Designing a nanobody against mycothiol acetyltransferase

The target was mycothiol acetyltransferase from the Terrabacteria group: MGREVVIRKATITDAEGKGYVHYHSWNETYTGLIDQEYLDSRSLKKCIESAKNYPQNTYVAIVDNKVIGFSCYLKARDEDLKDAGEINAIYILKDYYGLGIGKRLMDVCYNELSEYSMISLWVLKSNKHAIDFYEHLGFAKDGKEKEIKISEKTKLNEIRMVLDKFR

The starting nanobody, numbered sequentially along its chain, was: QVQLVESGGGLVQPGGSLRLSCAASGFTLGSFSVNWYRQVPGQGLEWVTSIDIFWTTAYADSVKGRFTVSRDNPKSTVSLQMNSLKPEDTGVYYCMAYFGYSGSAQHWGQGTQVTVSS

Predicted starting complex, target first:
Amino acid sequence: MGREVVIRKATITDAEGKGYVHYHSWNETYTGLIDQEYLDSRSLKKCIESAKNYPQNTYVAIVDNKVIGFSCYLKARDEDLKDAGEINAIYILKDYYGLGIGKRLMDVCYNELSEYSMISLWVLKSNKHAIDFYEHLGFAKDGKEKEIKISEKTKLNEIRMVLDKFR
Amino acid sequence: QVQLVESGGGLVQPGGSLRLSCAASGFTLGSFSVNWYRQVPGQGLEWVTSIDIFWTTAYADSVKGRFTVSRDNPKSTVSLQMNSLKPEDTGVYYCMAYFGYSGSAQHWGQGTQVTVSS
Repeated sequence: MGREVVIRKATITDAEGKGYVHYHSWNETYTGLIDQEYLDSRSLKKCIESAKNYPQNTYVAIVDNKVIGFSCYLKARDEDLKDAGEINAIYILKDYYGLGIGKRLMDVCYNELSEYSMISLWVLKSNKHAIDFYEHLGFAKDGKEKEIKISEKTKLNEIRMVLDKFR
Repeated sequence: QVQLVESGGGLVQPGGSLRLSCAASGFTLGSFSVNWYRQVPGQGLEWVTSIDIFWTTAYADSVKGRFTVSRDNPKSTVSLQMNSLKPEDTGVYYCMAYFGYSGSAQHWGQGTQVTVSS
């Protein structure tokens, strides 16, 4: 049976599904990269509460009436980027990888960010799968890196990638 | 203007308690994660605790069990309850807000002095 994938703007009624995807996809992505004590302290209930508070600027991917992925966008917050949008989240449940959903979630963000000449994102330096995905979409590393400590045992190292729309 | 302001520092005896507050203005703190750091003069910043937008918390081993971080998004504040204070906790405490897990929008407070002394 071919399952239909629907990509649409989120409403507040999608908050439970968005929180579910964020909670589980984050754990799927960061197992082995973030200490287990931190991962075990995460709360599905709190992920859902956060999604209820911030429903805007979000697209959801839906299969069989279930939210299985989402993307979020906004004006870039980095001060060195003067005319840029930012994609600050894209998550898909692992069972739905390889179906082109990631590209579709990025495409709707491109449309929402169409007034900007550039799109930026930050990605964990060790997440080769995500970096390869963004490179296939035309993003390139621009040399910016940063580090943030989140627990006694874990620092997150992220790199910035950019897509210049005038290429 | 984006601003973070720490308050609640002061002089306290060993074993005492203090409650630090980090208040945001000019932005919505609820979409930001917050770290607390401290600095002893002549030394680098030491990470003390984190609380993210999902209320996931983590603590440095030196403060675990004694310090509790919390957030009140409607009031745009993060608090650090510090119990069973030791002379080693003396320092200037800073809050820093950042978006998600990247530091792309880092906002730092000015710091508040905590002194634990007889």

Every structure and effect on binding described here was a computed estimate, presumably a sensible one, and none was measured.

Trial 1. The binder replacements S31F and T56V greatly reduced predicted binding. In the starting design, S31 in CDR1 lay against target Y54 and hydrogen-bonded to it through the backbone, while T56 in CDR2 rested on Y38 and S41 of a target helix. The variant could not be placed reliably on the target, so its contacts were unknown. Both replacements removed a hydroxyl group, and phenylalanine also added bulk, but either could have caused the damage. The starting design remained the running best.

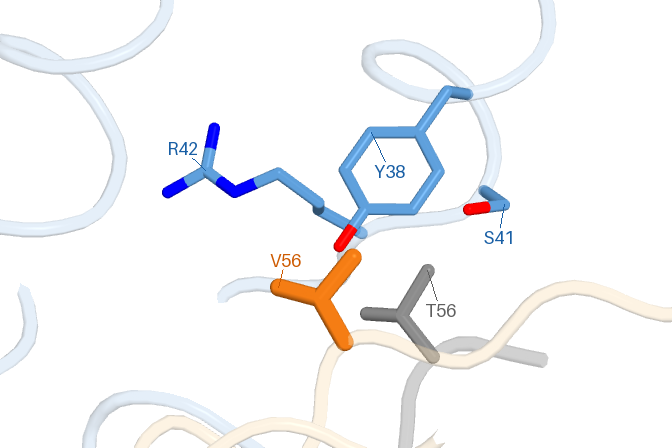
Binder T56V is shown with the old side chain in gray, the new one in orange, and target Y38, S41 and R42 in blue. Throughout, dashed lines are the polar contacts of just the one model drawn; only those that persist from model to model count as bonds in the text.

Trial 2. F99R and S104K, both in the binder's CDR3, were strongly disfavored by the calculation. F99 had leaned on target R77, a loop residue, and S104 on target W122 in a strand. No trustworthy arrangement of the complex emerged afterward. An aromatic ring pairs well with the flat, positively charged end of an arginine, so putting another arginine there may have turned attraction into repulsion, although the lysine could also have been responsible.

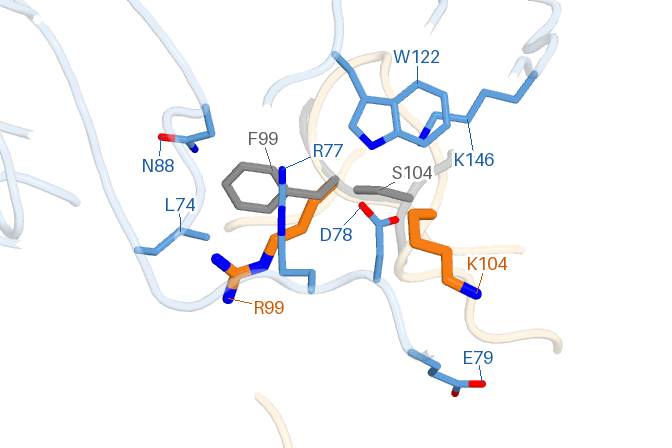
Binder F99R and S104K appear with target residues including R77, N88, W122 and K146.

Trial 3. With I53N in the binder's CDR2, predicted binding was improved. Isoleucine and asparagine alike only grazed target S50. Elsewhere, binder W47 gained contact with target I150, while binder G30 lost its backbone hydrogen bond to target Y54 and binder F54 lost contact with target K46. These mixed shifts did not clearly explain the gain. A polar amide may simply have suited a position with so little target surface to cover. I53N was carried forward in the new running best.

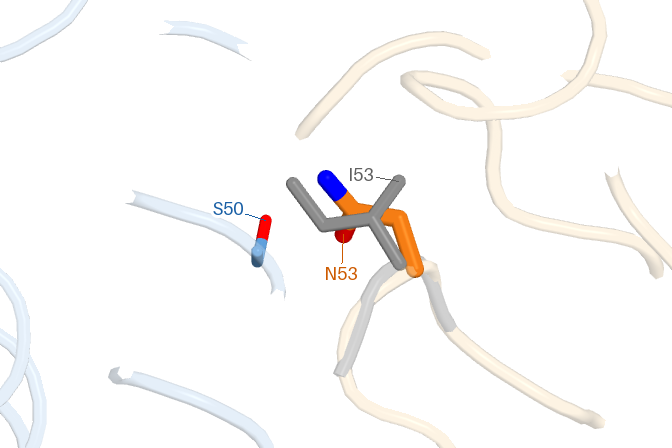
Binder I53N is drawn beside target S50.

Trial 4. Making F99T and S104G together in the binder left predicted binding much weaker than that of the running best. F99 had been touching target R77 and N88, and threonine kept only R77. Glycine at binder position 104 gave up the contact with target W122 and formed a backbone hydrogen bond to target K146. That bond apparently did not make up for the packing lost with smaller side chains, though the two effects could not be separated.

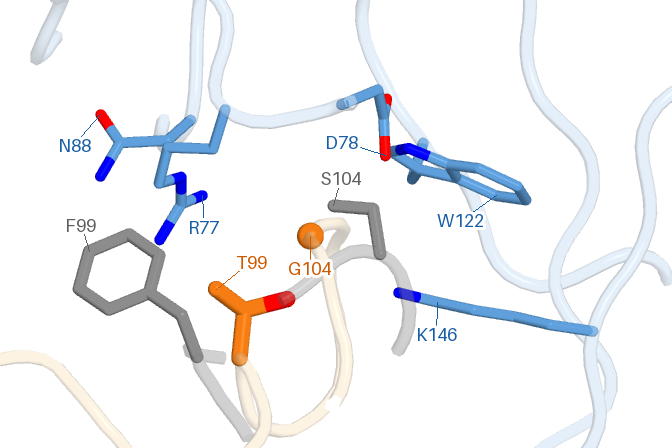
Binder F99T and S104G are shown among target R77, D78, N88, W122 and K146.

Trial 5. The binder replacement T56W was predicted to be very harmful. In the running best, T56 nestled against target Y38, S41 and R42, where a helix gave way to a loop. With tryptophan there, the nanobody had no dependable position on the target. The large indole ring probably did not fit the space that the short threonine had occupied.

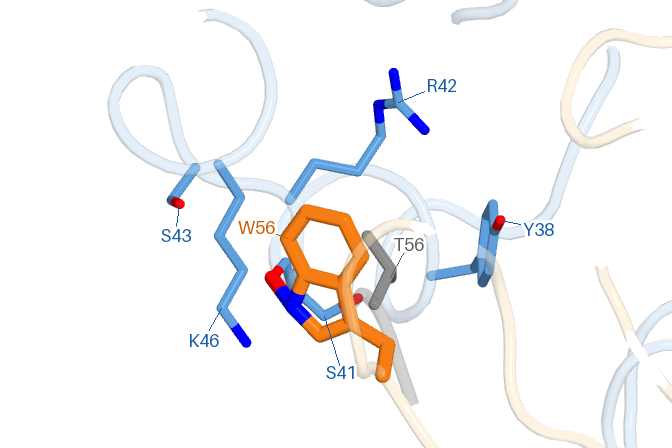
Binder T56W appears with target Y38, S41, R42, S43 and K46.

Trial 6. F99S alone in the binder's CDR3 sharply reduced predicted binding. Serine still reached target R77 but, like threonine in trial 4, lost target N88. Binder W55 picked up a contact with target S50. This single replacement showed that position 99 mattered in its own right, and suggested that a small polar group could not stand in for a broad ring spanning target R77 and N88.

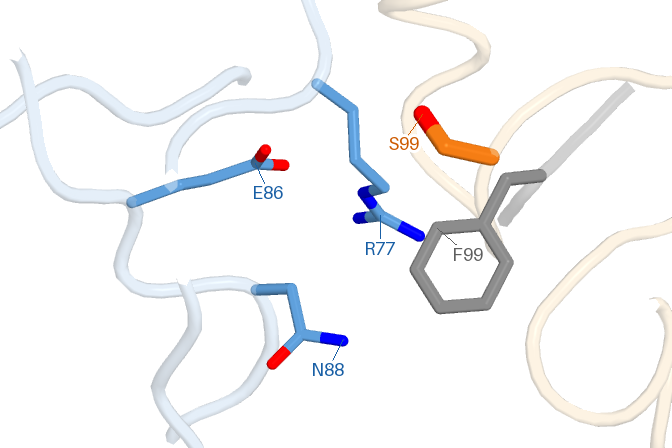
Binder F99S is shown near target R77, E86 and N88.

Trial 7. The calculation strongly disfavored N53M with W55K in the binder's CDR2. Methionine brushed target S50 as lightly as asparagine had, lysine met target K46 as tryptophan had, and binder F54 regained its own contact with that residue. The contacts alone thus offered little explanation. Chemically, however, a positive charge had replaced an aromatic face beside a target lysine, a plausible source of repulsion. Making position 53 hydrophobic again may also have undone the earlier gain.

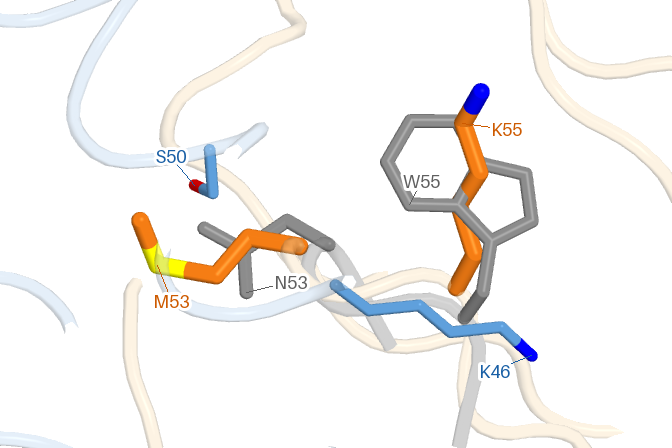
Binder N53M and W55K are drawn with target K46 and S50.

Trial 8. Y59F in the binder's CDR2 left predicted binding essentially unchanged. Either ring made only glancing contact with target E152, in a loop, so the tyrosine hydroxyl seemed to contribute little. The replacement was not kept, and the running best still carried I53N alone.

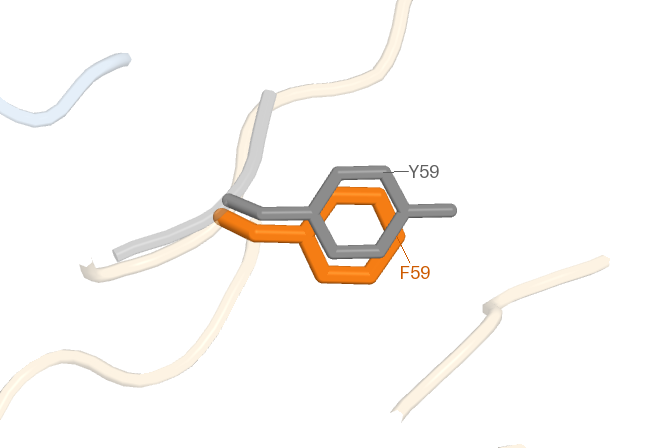
Binder Y59F is shown with no target residue close enough to be drawn.

Trial 9. T56V, this time by itself in the binder, made predicted binding far weaker. Valine stayed against target Y38 and R42 but lost target S41. The changes spread further, as binder F54 parted from target C47 and binder F99 from target N88. Meanwhile, binder W55 met target S50, and hydrogen bonds appeared from the backbone of binder S31 to target R77 and from binder N73 to target Y54. Valine has nearly the shape of threonine, with a methyl in place of the hydroxyl, so that polar group probably helped seat CDR2 on the helix.

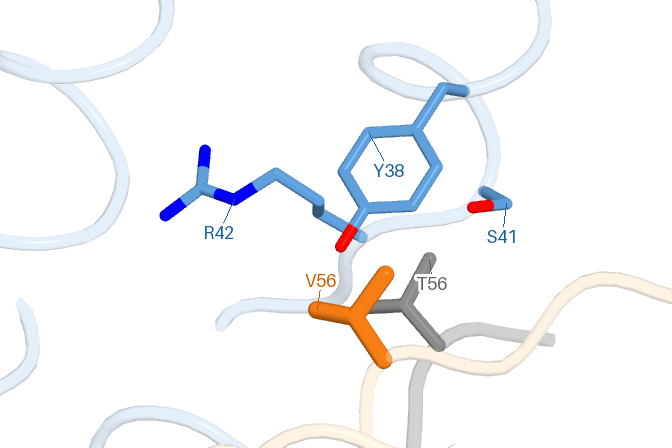
Binder T56V appears beside target Y38, S41 and R42.

Trial 10. T28M and G30L, in the binder's CDR1, were predicted to be highly harmful. Both original residues had only skimmed target Y54. Leucine now pressed against that ring, while methionine found no lasting partner. The added packing did not account for the outcome. Glycine allows backbone shapes that other residues resist, so its loss may have strained the loop, but neither replacement was tested alone.

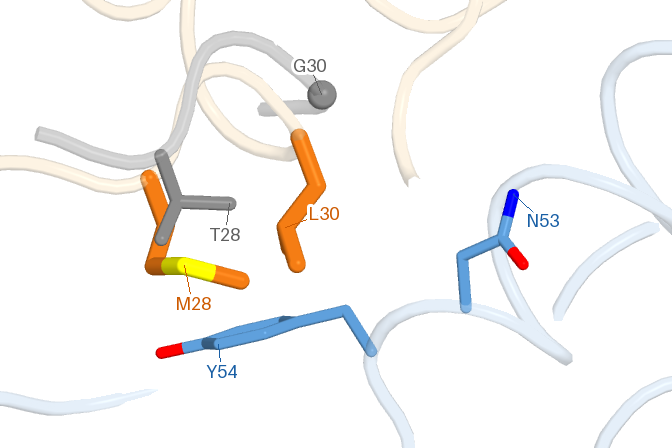
Binder T28M and G30L are shown with target N53 and Y54.

Trial 11. Y101M and S102N in the binder's CDR3 gave stronger predicted binding. Y101 had contacted target W26 and L156, and methionine kept these while also reaching target Y30 and L124. Its flexible, nonpolar chain may have conformed to this patch of helix aromatics and strand leucines better than a rigid ring. N102, like the serine before it, lay on target W122 and made a backbone hydrogen bond to target E158. The new contacts belonged to methionine, but the gain could be credited only to the pair. Both joined I53N in the running best.

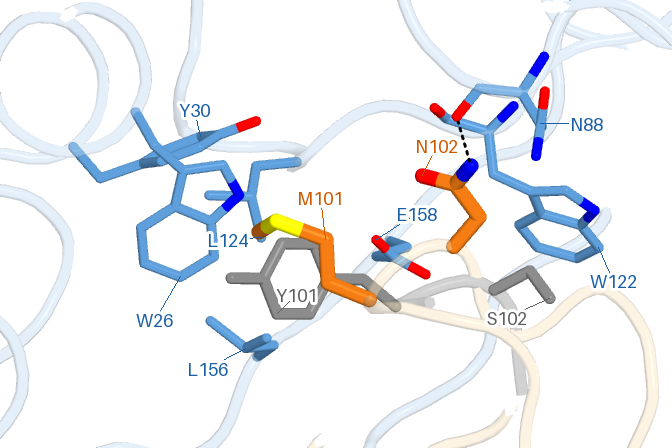
Binder Y101M and S102N are drawn among target residues including W26, Y30, W122, L124, L156 and E158.

Trial 12. Adding S31Y and T56E to the binder reduced predicted binding severely. In the running best, S31 made faint contact with target Y54 and R77, and T56 sat against target Y38. The variant yielded no reliable model of the complex. Both replacements enlarged a small side chain, and glutamate added a charge. The result fitted the sensitivity already seen at position 56, without excluding a cost at position 31.

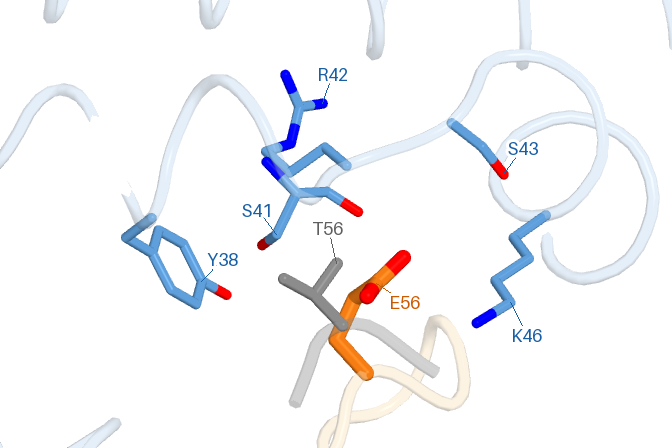
Binder T56E is shown with target Y38, S41, R42, S43 and K46.

Trial 13. The binder replacement N102D was heavily disfavored by the calculation. Aspartate formed hydrogen bonds to target Y30 and Y91, but gave up the packing against target W122 and the backbone hydrogen bond to target E158 that serine and asparagine had both maintained. Since aspartate and asparagine are similar in size, charge was the likely cause. Near the acidic target residues E158 and E86, a carboxylate may have been pushed out of the place that neutral side chains could occupy.

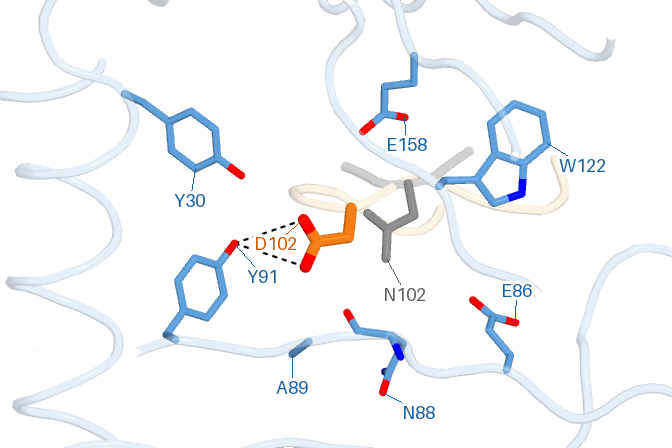
Binder N102D appears with target residues including Y30, E86, Y91, W122 and E158.

Trial 14. With Y98W and S104T in the binder's CDR3, predicted binding was much weaker. Tryptophan kept the tyrosine's contact with target I148 and extended to I150 and L156, while threonine kept target W122 and added K146. Binder F99 also gained target E86, binder M101 gained target I34, and binder N53 formed a backbone hydrogen bond to target S50. However, binder A58 lost target Y38, and F99 lost target N88. The broader contact did not explain the decline, although the extra bulk may have shifted the nanobody out of a better fit.

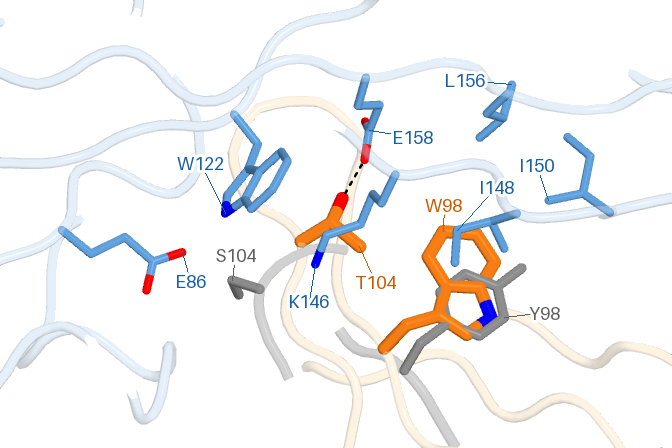
Binder Y98W and S104T are shown with target residues including W122, K146, I148, I150 and L156.

Trial 15. N53W in the binder's CDR2, combined with Q106D in its CDR3, was predicted to do considerable harm. Both positions had been at the fringe of the interface, N53 near target S50 and Q106 near target K146, E147 and I148. The variant's placement was too uncertain to read contacts from. Crowding by tryptophan was one possible cause, and an aspartate near target E147 was another.

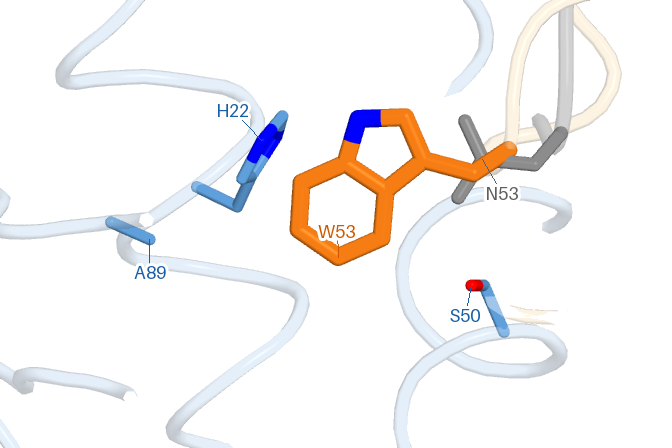
Binder N53W is drawn near target H22, S50 and A89.

Trial 16. The calculation strongly disfavored G30S and F32W in the binder's CDR1. G30 had just reached target Y54, and F32 had lain against target R77. No convincing bound arrangement was found for the variant. As in trial 10, losing the glycine may have constrained the loop, but the larger ring at position 32 could equally have disturbed the fit around target R77.

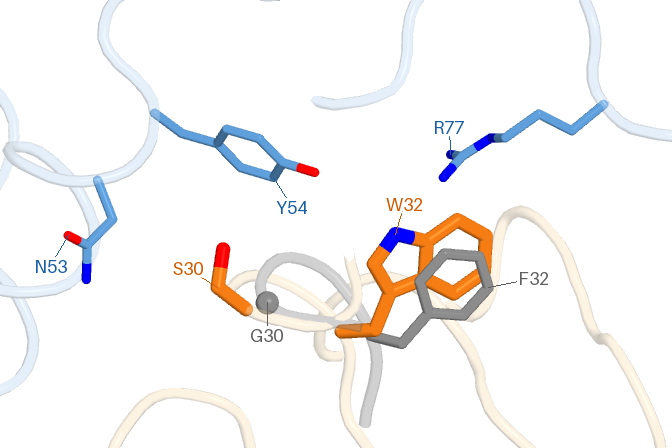
Binder G30S and F32W appear with target N53, Y54 and R77.

Trial 17. N35A in the binder's CDR1 greatly reduced predicted binding. Asparagine had hydrogen-bonded to the backbone of target K149, in a strand, whereas alanine had no persistent contact with the target. Binder S50 also lost target I150, binder F99 lost target N88, and binder M101 exchanged target L124 for I34. The amide probably held the nanobody in register along that strand, which a methyl group could not do.

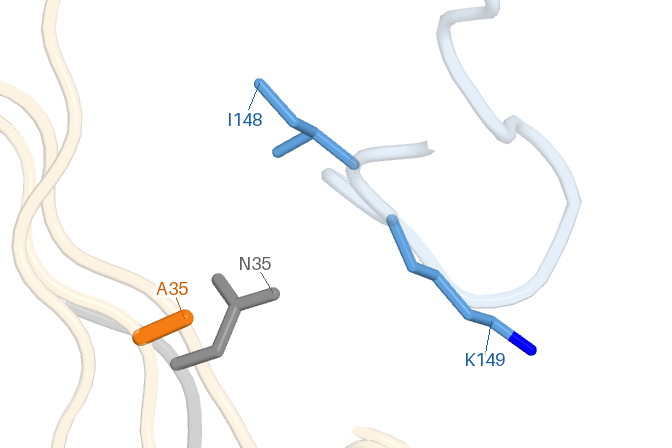
Binder N35A is shown beside target I148 and K149.

The best design overall came from trial 11 and carried I53N, Y101M and S102N. Its predicted binding was improved over the start, and its interface was modelled with moderate confidence. Its sequence was: QVQLVESGGGLVQPGGSLRLSCAASGFTLGSFSVNWYRQVPGQGLEWVTSIDNFWTTAYADSVKGRFTVSRDNPKSTVSLQMNSLKPEDTGVYYCMAYFGMNGSAQHWGQGTQVTVSS

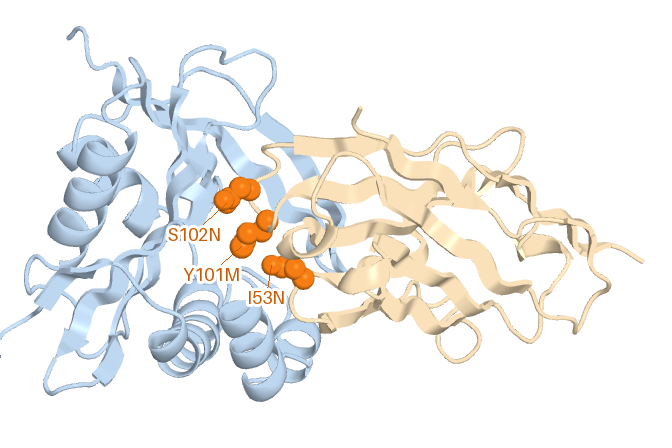
The whole final complex is shown with the target in pale blue, the binder in pale orange, and the side chains changed by I53N, Y101M and S102N as orange spheres.

In the binder's CDR3, the predictions favored phenylalanine at 99 across target R77 and N88. They also favored the pairing of a flexible, hydrophobic methionine at 101, among target W26, Y30, L124 and L156, with a neutral asparagine at 102, beside target W122 and E158. In the other binder loops, they favored an amide at 35 to bond with the backbone of target K149, a small, hydroxyl-bearing threonine at 56 against target Y38, and a polar asparagine at 53.

Other parts of the modelled interface were never varied, so their preferences remained untested. Binder W47 lay along target K149 to E152, binder F54 covered target H22, C47 and S50, binder D52 hydrogen-bonded to target Y38, and binder K64 formed a salt bridge with target E37.

The clearest things to avoid in the binder were a small side chain at 99, loss of the amide at 35, a negative charge at 102, and a bulky or purely nonpolar residue at 56. Paired replacements warned less directly against positive charges facing target R77 or K46, and against replacing binder G30. Extra contacts alone were not enough, and the predictions favored side chains that matched the local size and charge while keeping the central contacts in place.